A binder for this site on a putative ankyrin repeat protein from Trichomonas vaginalis has to cover exposed aliphatic and aromatic side chains on helices while accommodating the charges and backbone polar groups of the adjoining loops. All structures and outcomes here are computed, with binding assessed from modelled complexes rather than measured.

Target sequence: MDHLEVVKYLIYCGCNKNEKTDVNNSVIHWATLKGNFDVVEYLVSIRANLNDKNNDGQTPLDLAKENQNENENYRKIVNLLFKAGAR

Starting minibinder, 93 residues: SKVYSKEAQEELLIEMLGLIRLIYENVHSEEDKKIKMKLIMLAIELAFSEPEEVTEKMLRKIMEVVEKIQEKHGEQLKDAINKVMKKINEMLN

Predicted complex (target, then binder):
């Protein structure tokens, strides 16, 4: 199942785009952790909070930077979040 | 520890999405917002998990949330709840 389709579906069903799990990961934390550029791009476009910290004290940008040497998707996410004003 | 198939994970996700849609369409009280969000966030966690990251603890947490929904809305949501519970029980057994 396509991650972007699932996220859009859940937003349609009333998911608060800024809601957090028991480990304080938001949807954008999960999408960033998995290197899922198109989901991060979507969440930025609907103005999801870019600066929430998870239980490790990490923002989505921190997660993307930590992984940016793993593959190009993480570098794209770093650039996207930085341009959108993430810290 | 048990490793679940990707097919089982996706089938559970599909049933959860169906239940979430029915809750969205039919359940509107402020009291139910928190339990609805818990179910949605578990569906997100499941969706982004690799099969080896799916645990018995995660499945039991989903079951717990669905059981609370069943206590209050079981008649209205009976078929969707039963589908989710059946899939979880199959995976746990």
């Amino acid at each position: 199942m396509d991650h972007l389709e699932v996220v859009k579906y859940l937003i349609y069903c009333g998911c608060n785009k800024n809601e957090k799990t028991d480990v304080n990961n938001s949807v954008i934390h999960w999408a960033t952790l998995k290197g899922n550029f198109d989901v991060v791009e979507y969440l930025v476009s609907i103005r999801a909070n870019l600066n929430d910290k998870n239980n490790d004290g990490q923002t989505p940008l921190d997660l993307a930077k930590e992984n940016q040497n793993e593959n190009e998707n993480y570098r794209k996410i770093v650039n996207l979040l930085f341009k959108a004003g993430a810290r | 520890s048990k490793v679940y198939s990707k097919e089982a994970q996706e089938e559970l996700l599909i049933e959860m999405l169906g239940l979430i849609r029915l809750i969205y369409e039919n359940v509107h009280s402020e009291e139910d917002k928190k339990i609805k969000m818990k179910l949605i966030m578990l569906a997100i966690e499941l969706a982004f998990s690799e099969p080896e990251e799916v645990t018995e603890k995660m499945l039991r947490k989903i079951m717990e949330v669905v059981e609370k929904i069943q206590e209050k809305h079981g008649e209205q949501l009976k078929d969707a709840i039963n589908k989710v519970m059946k899939k979880i029980n199959e995976m746990l057994n």

The binder engages the target mainly through its first two helices. Each candidate is built on the reference, meaning the best design at that point, and is compared with it. The starting design is the initial reference.

The M41F/E53R candidate shows poorer predicted binding. On helix 2, M41 lies along target loop residues E19, K20 and T21, whereas phenylalanine keeps T21 and turns toward S26 and V27. In a binder loop, E53R reverses a charge and removes a salt bridge to target K34. Either edit could be responsible, and neither is kept.

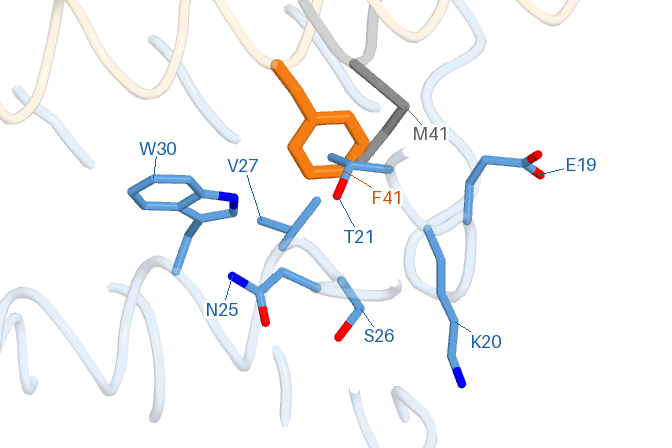
M41F beside target E19, K20, T21, S26 and V27, with the old side chain gray, the new one orange and target residues blue. Here and below, any dashes link polar atoms that lie close in one sampled model; the text follows the consensus of the predictions, so the two can differ.

If L17S with M41K is tested, it is expected to come out far behind the reference. L17, on helix 1, covers target M1, V6, Y9 and L10, but serine reaches only Y9 and lacks the backbone hydrogen bond to it. Binder I20 and I40 also leave target L10. The new lysine pairs with target E19, which apparently cannot offset so much lost nonpolar contact.

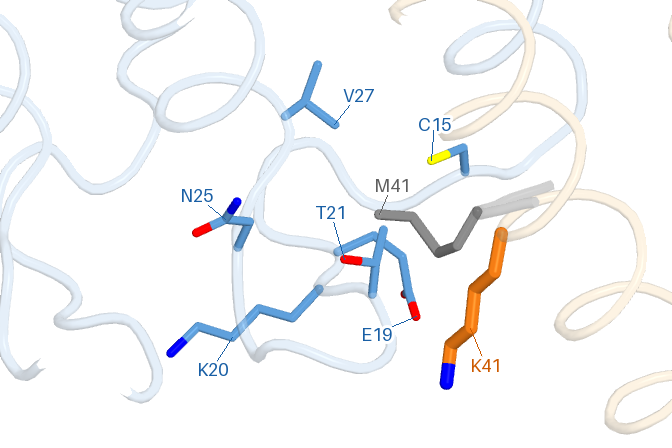
M41K beside target E19, K20 and T21.

What L17M with A47F does to predicted binding is essentially nothing. Methionine retains target V6 and Y9 but gives up M1 and L10. Phenylalanine at binder position 47 trades a backbone hydrogen bond to target H3 for contact with M1, H3 and V6. Gains and losses may cancel, and the reference stands.

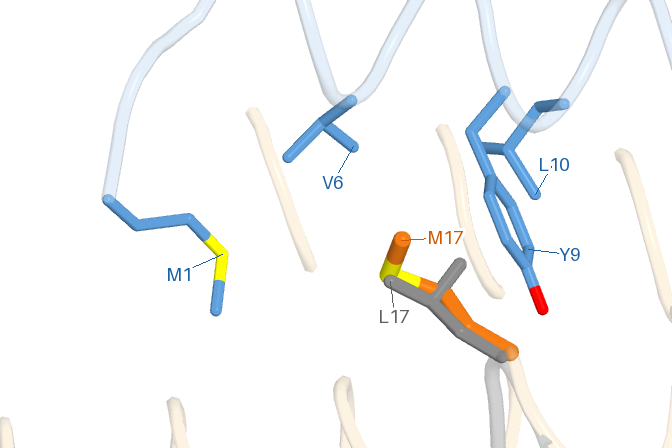
L17M among target M1, V6, Y9 and L10.

Applied to the reference, F48E with K61H disfavors binding in the model. The F48 ring on helix 2 sits among target H3, V7, W30, A31 and K34, of which glutamate retains only V7 and W30. On helix 3, K61H loses the salt bridge to target D22, and the whole binder shifts. A carboxylate in largely nonpolar surroundings is a plausible cost, though it is not tested alone.

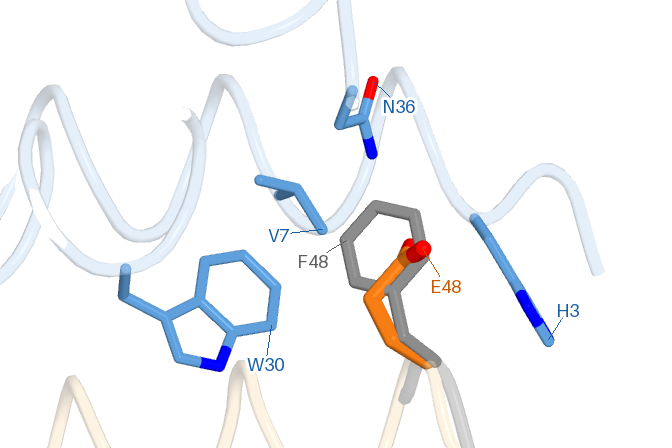
F48E near target H3, V7 and W30, with the old binder overlaid on the new pose.

The binder with Y24H and M37Q is predicted to bind the target more avidly than the reference. On helix 1, tyrosine rests against target Y12 and C13, whereas histidine hydrogen-bonds to the C13 backbone. On helix 2, methionine contacts target C15 and E19; glutamine keeps E19 and bonds to the N16 backbone. Binder K36 also gains a bond to the backbone of target C13. Satisfying these exposed peptide groups probably explains the gain, and both edits enter the reference.

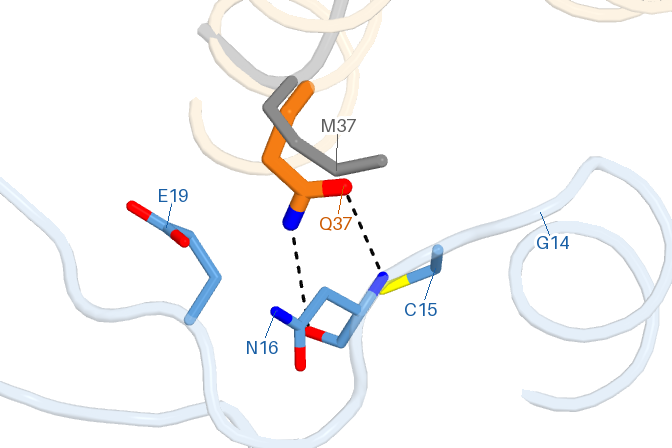
M37Q beside target C15, N16 and E19.

Against the target, the Q37N/F48Q candidate is predicted to perform far worse than the reference. Asparagine, one methylene shorter than glutamine, no longer reaches the backbone of target N16. Binder Q48 hydrogen-bonds to target N36 but abandons H3, V7 and W30, so a polar anchor and much of the ring's contact disappear together.

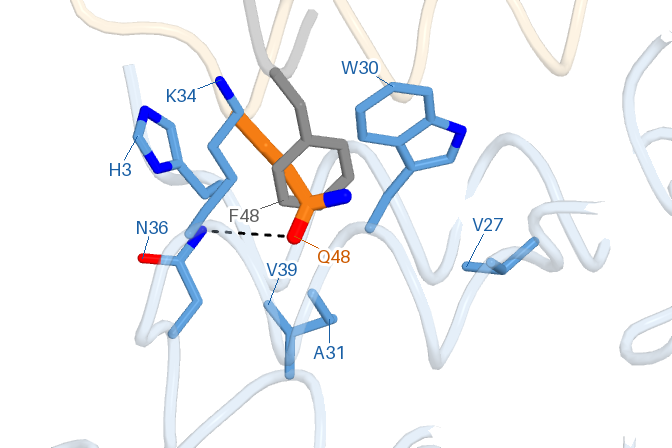
F48Q among target H3, W30, A31, K34 and N36.

The E10A/F48N candidate shows much poorer computed binding. In the reference, E10 on helix 1 only grazes target M1, while binder F48 is extensively engaged, which makes loss of the ring the likelier cause. The edited binder cannot be placed reliably on the target, so its contacts are unknown.

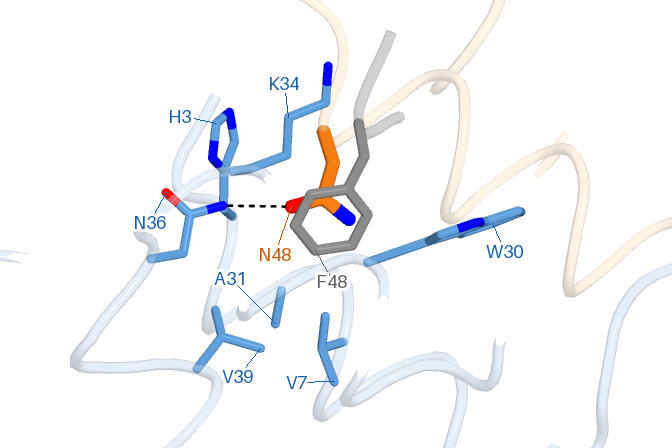
F48N with target H3, V7, W30, A31 and K34.

If I14D with I44L is tested, it is expected to come out about level with the reference. On helix 1, aspartate loosens the contact that isoleucine makes with target M1. On helix 2, leucine preserves the contacts of I44 with target L10 and V27 and adds W30. A similar aliphatic group seems acceptable here, but neither edit is carried forward.

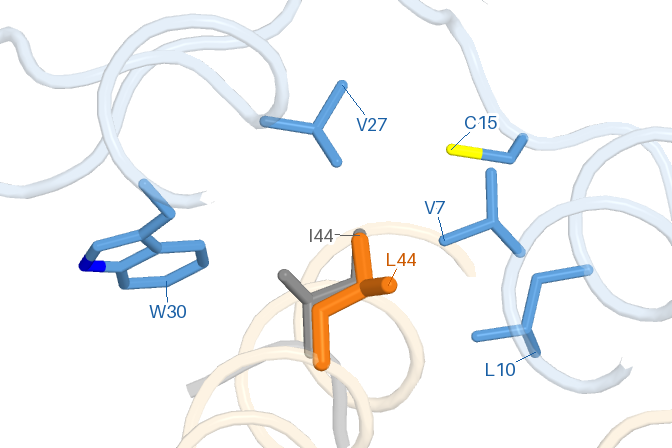
I44L facing target L10, V27 and W30.

The predicted effect of R21E with Q37N is to reduce binding. Glutamate on helix 1 keeps arginine's contacts with target Y9 and C13 and adds a hydrogen bond to Y9, while binder L17 loses its backbone bond to that tyrosine. Asparagine again misses target N16, suggesting that length matters at binder position 37, although this edit is not isolated.

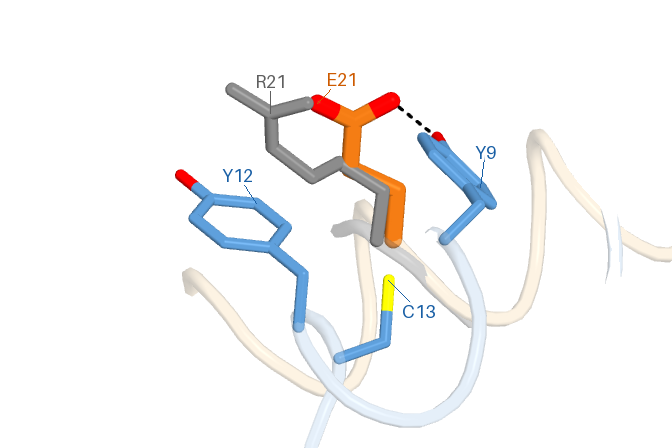
R21E beside target Y9, Y12 and C13.

Applied to the reference, L13I with F48R strongly disfavors modelled binding. The helix 1 edit exchanges a marginal contact with target V6 for one with M1. Arginine leaves the site occupied by phenylalanine, reaching target N36 and V39 and forming a salt bridge with D38. That ion pair appears to be a poor substitute for an enclosed ring.

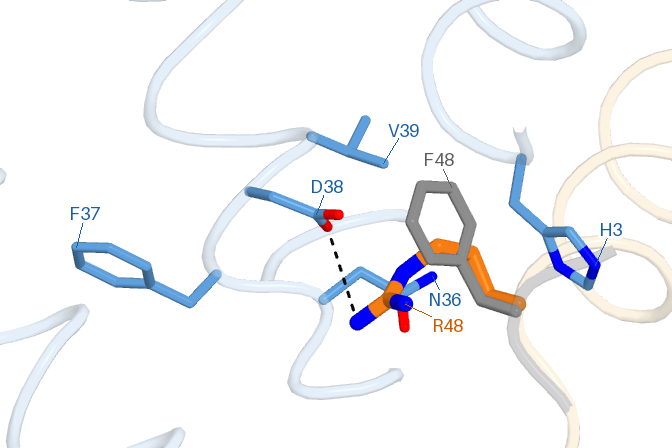
F48R near target N36, D38 and V39, with the old binder overlaid on the new pose.

The binder with I14V and K61M is expected to bind about as avidly as the reference. The smaller valine only brushes target M1, and methionine still lies against target D22 without lysine's salt bridge. Neither original interaction seems essential, and the reference is unchanged.

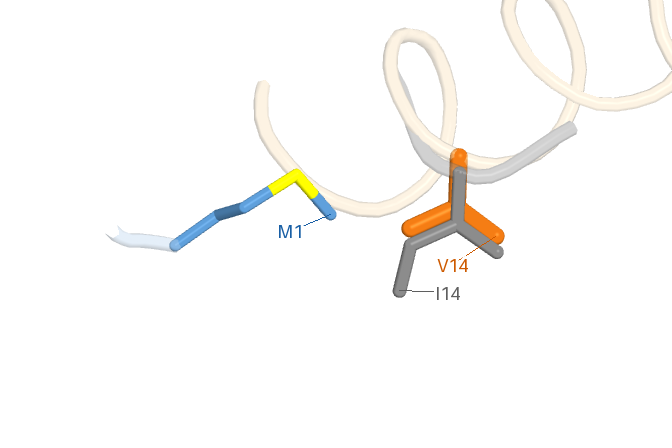
I14V beside target M1.

Against the target, the I44Y/F48L candidate performs far worse than the reference in the model. Tyrosine adds target V7 and C15 to isoleucine's contacts, but leucine retains only H3 and W30 of the target residues around binder F48. Hydrophobicity alone may be insufficient at position 48, or the bulky tyrosine may disturb the fit.

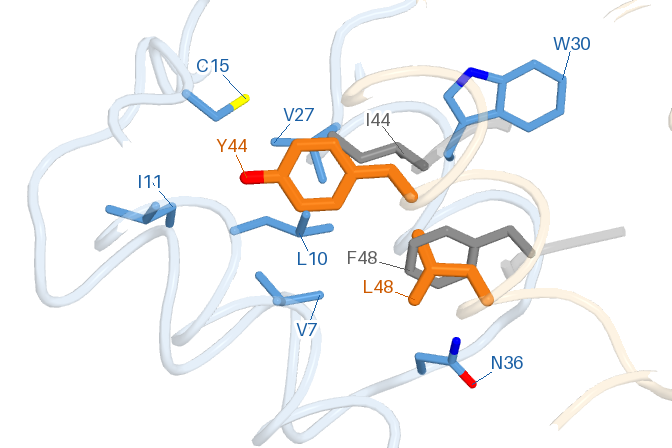
F48L and I44Y near target V7, L10, C15, V27 and W30.

The L13F/M41H candidate shows poorer predicted binding. Phenylalanine covers target M1 and V6 where leucine makes only slight contact, but histidine leaves methionine's place along target E19, K20 and T21 for V23. Binder L17 also loses target M1 and its backbone bond to Y9, and binder R21 parts from target C13. These losses may outweigh the new contacts, though the responsible edit is unclear.

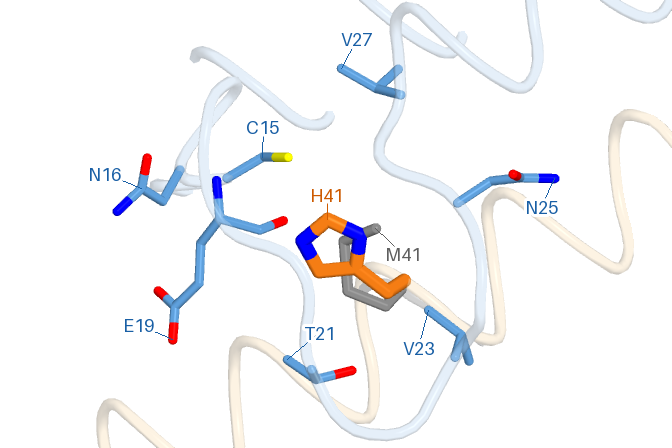
M41H near target E19, T21 and V23.

If I44N with F48N is tested, it is predicted to fall far behind the reference. Binder N44 only skims target L10 and V27, against which isoleucine sits closely. Binder N48 keeps target W30 and K34, with a backbone hydrogen bond to the latter, but releases H3, V7 and A31. Two small amides probably leave this nonpolar surface poorly covered.

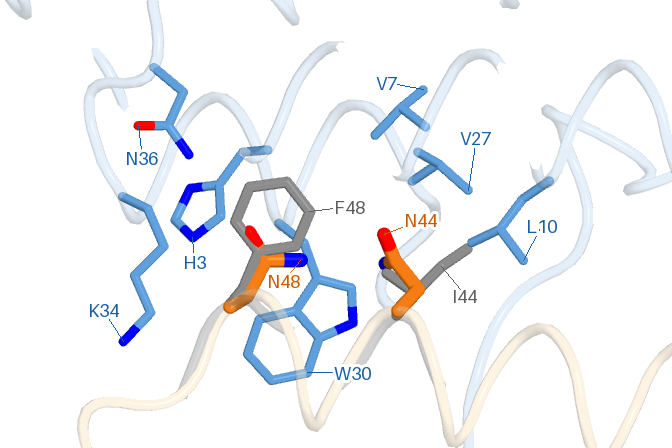
F48N and I44N near target H3, V7, L10, V27, W30 and K34.

What L17F with K61H does to computed binding is reduce it. Phenylalanine touches the same target residues as leucine, but the backbone hydrogen bond to Y9 is gone. Histidine replaces the salt bridge to target D22 with a hydrogen bond. Since the earlier K61M candidate gives up that bridge without evident cost, the larger ring at binder position 17 is a reasonable suspect.

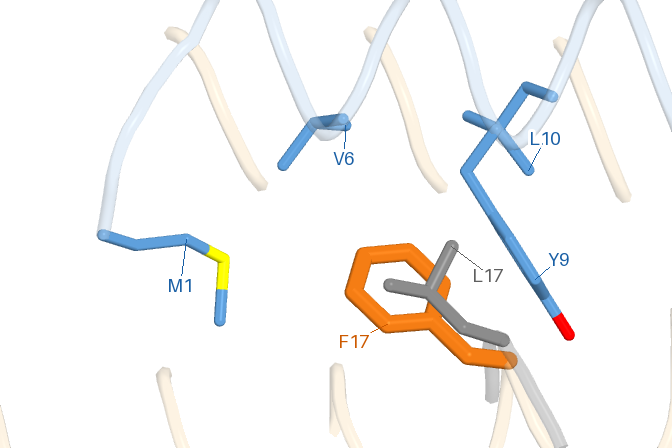
L17F among target M1, V6, Y9 and L10.

Applied to the reference, L17Y with H24G strongly disfavors predicted binding. Tyrosine loses target L10 and the backbone bond to Y9, while glycine has no side chain with which to replace histidine's bond to target C13. Between them, binder R21 detaches from target Y9 and C13. Much of helix 1 thus disengages, and glycine may also destabilize the helix itself.

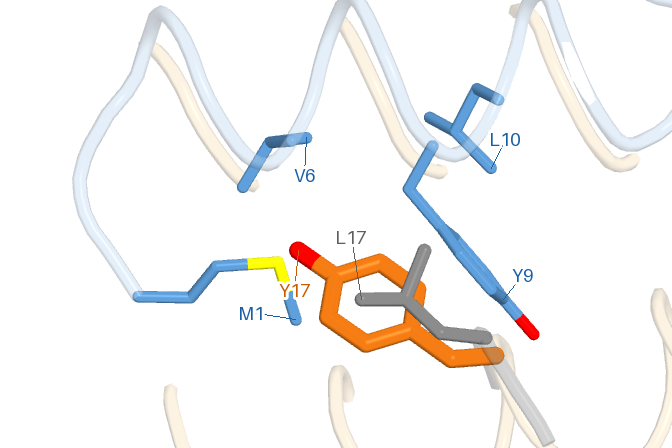
L17Y among target M1, V6, Y9 and L10.

The binder with I44V and E50D is expected to bind more avidly than the reference. Valine keeps target V27 and exchanges L10 for W30. In the binder loop after helix 2, E50 has no persistent partner, whereas the shorter aspartate forms a salt bridge with target K34. The ion pair, a better fit of valine or both could account for the gain, and the two edits join the reference.

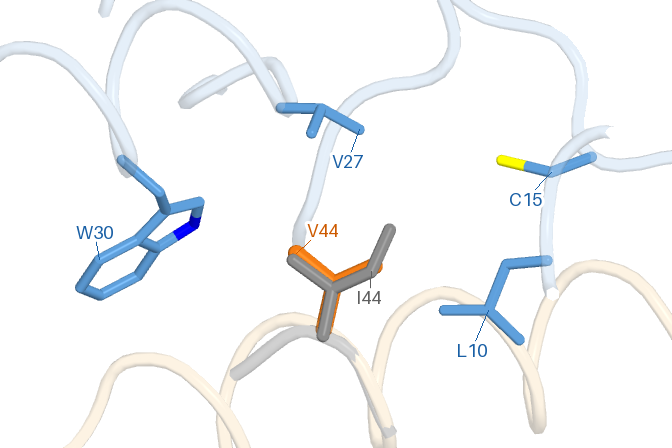
I44V facing target L10, V27 and W30.

Against the target, the L17M/I40V candidate is modelled as performing worse than the reference. Both original side chains touch target L10, and neither replacement does: methionine keeps V6 and Y9, and valine, on helix 2, keeps C15. Binder Q37 also loses its bond to the backbone of target N16. With binder V44 already away from L10, uncovering that leucine further is a likely cost.

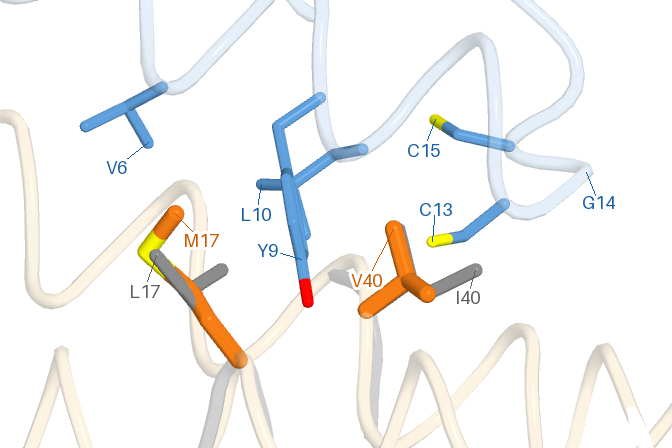
L17M and I40V around target V6, Y9, L10 and C15.

The E45D/K61Y candidate shows essentially unchanged predicted binding. On helix 2, glutamate rests against target W30, whereas aspartate hydrogen-bonds to it and touches T21. Tyrosine lies against target D22 without the salt bridge, and binder F48 loses contact with target K34. The exchanges appear to balance, and neither edit is kept.

The best design overall carries Y24H, M37Q, I44V and E50D. It is predicted to bind better than the starting design, and its interface is modelled with confidence.

Final sequence: SKVYSKEAQEELLIEMLGLIRLIHENVHSEEDKKIKQKLIMLAVELAFSDPEEVTEKMLRKIMEVVEKIQEKHGEQLKDAINKVMKKINEMLN

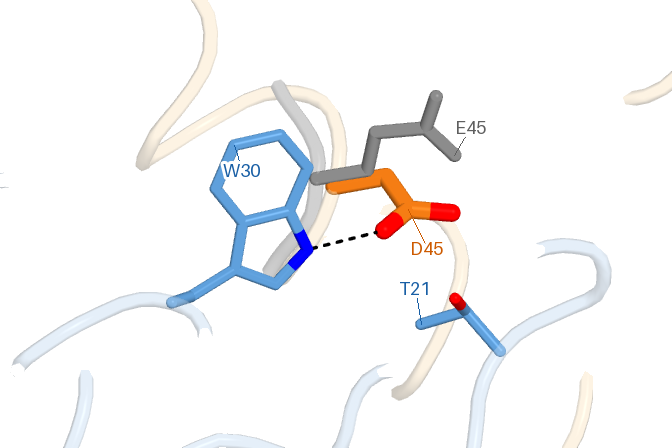
E45D beside target T21 and W30.



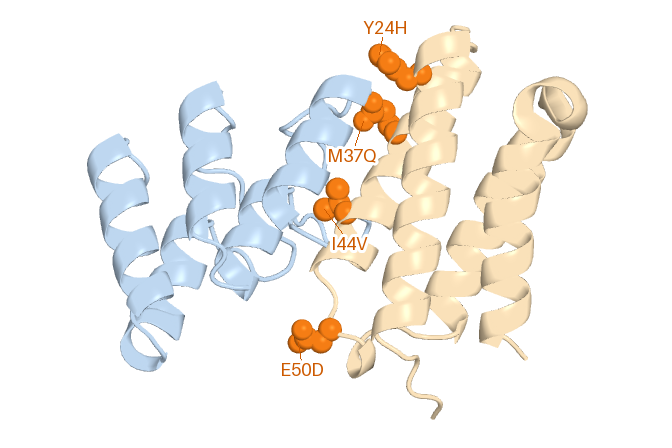
The whole final complex, with the target pale blue, the binder pale orange and the side chains that differ from the start as orange spheres.

The predictions favor a nonpolar center bordered by polar groups of suitable length. Phenylalanine at binder position 48, set among target H3, V7, W30, A31 and K34, is the clearest preference: every candidate that replaces it fares worse, although each also carries another edit. Leucine at 17 and isoleucines at 20 and 40 cover target L10, and position 44 suits a modest aliphatic side chain against target V27 and W30. Methionine at 41 follows the target loop from E19 to T21, and candidates with a ring or a lysine there fall behind.

At the border, the models favor histidine at 24 together with glutamine at 37, both bonding to target backbone, and acidic residues at 50 and 53 near target K34. Binder positions 14, 45 and 61 appear more tolerant. The predictions argue against serine or an aromatic ring at 17, a shorter amide at 37, and any new salt bridge obtained by giving up the central nonpolar contacts.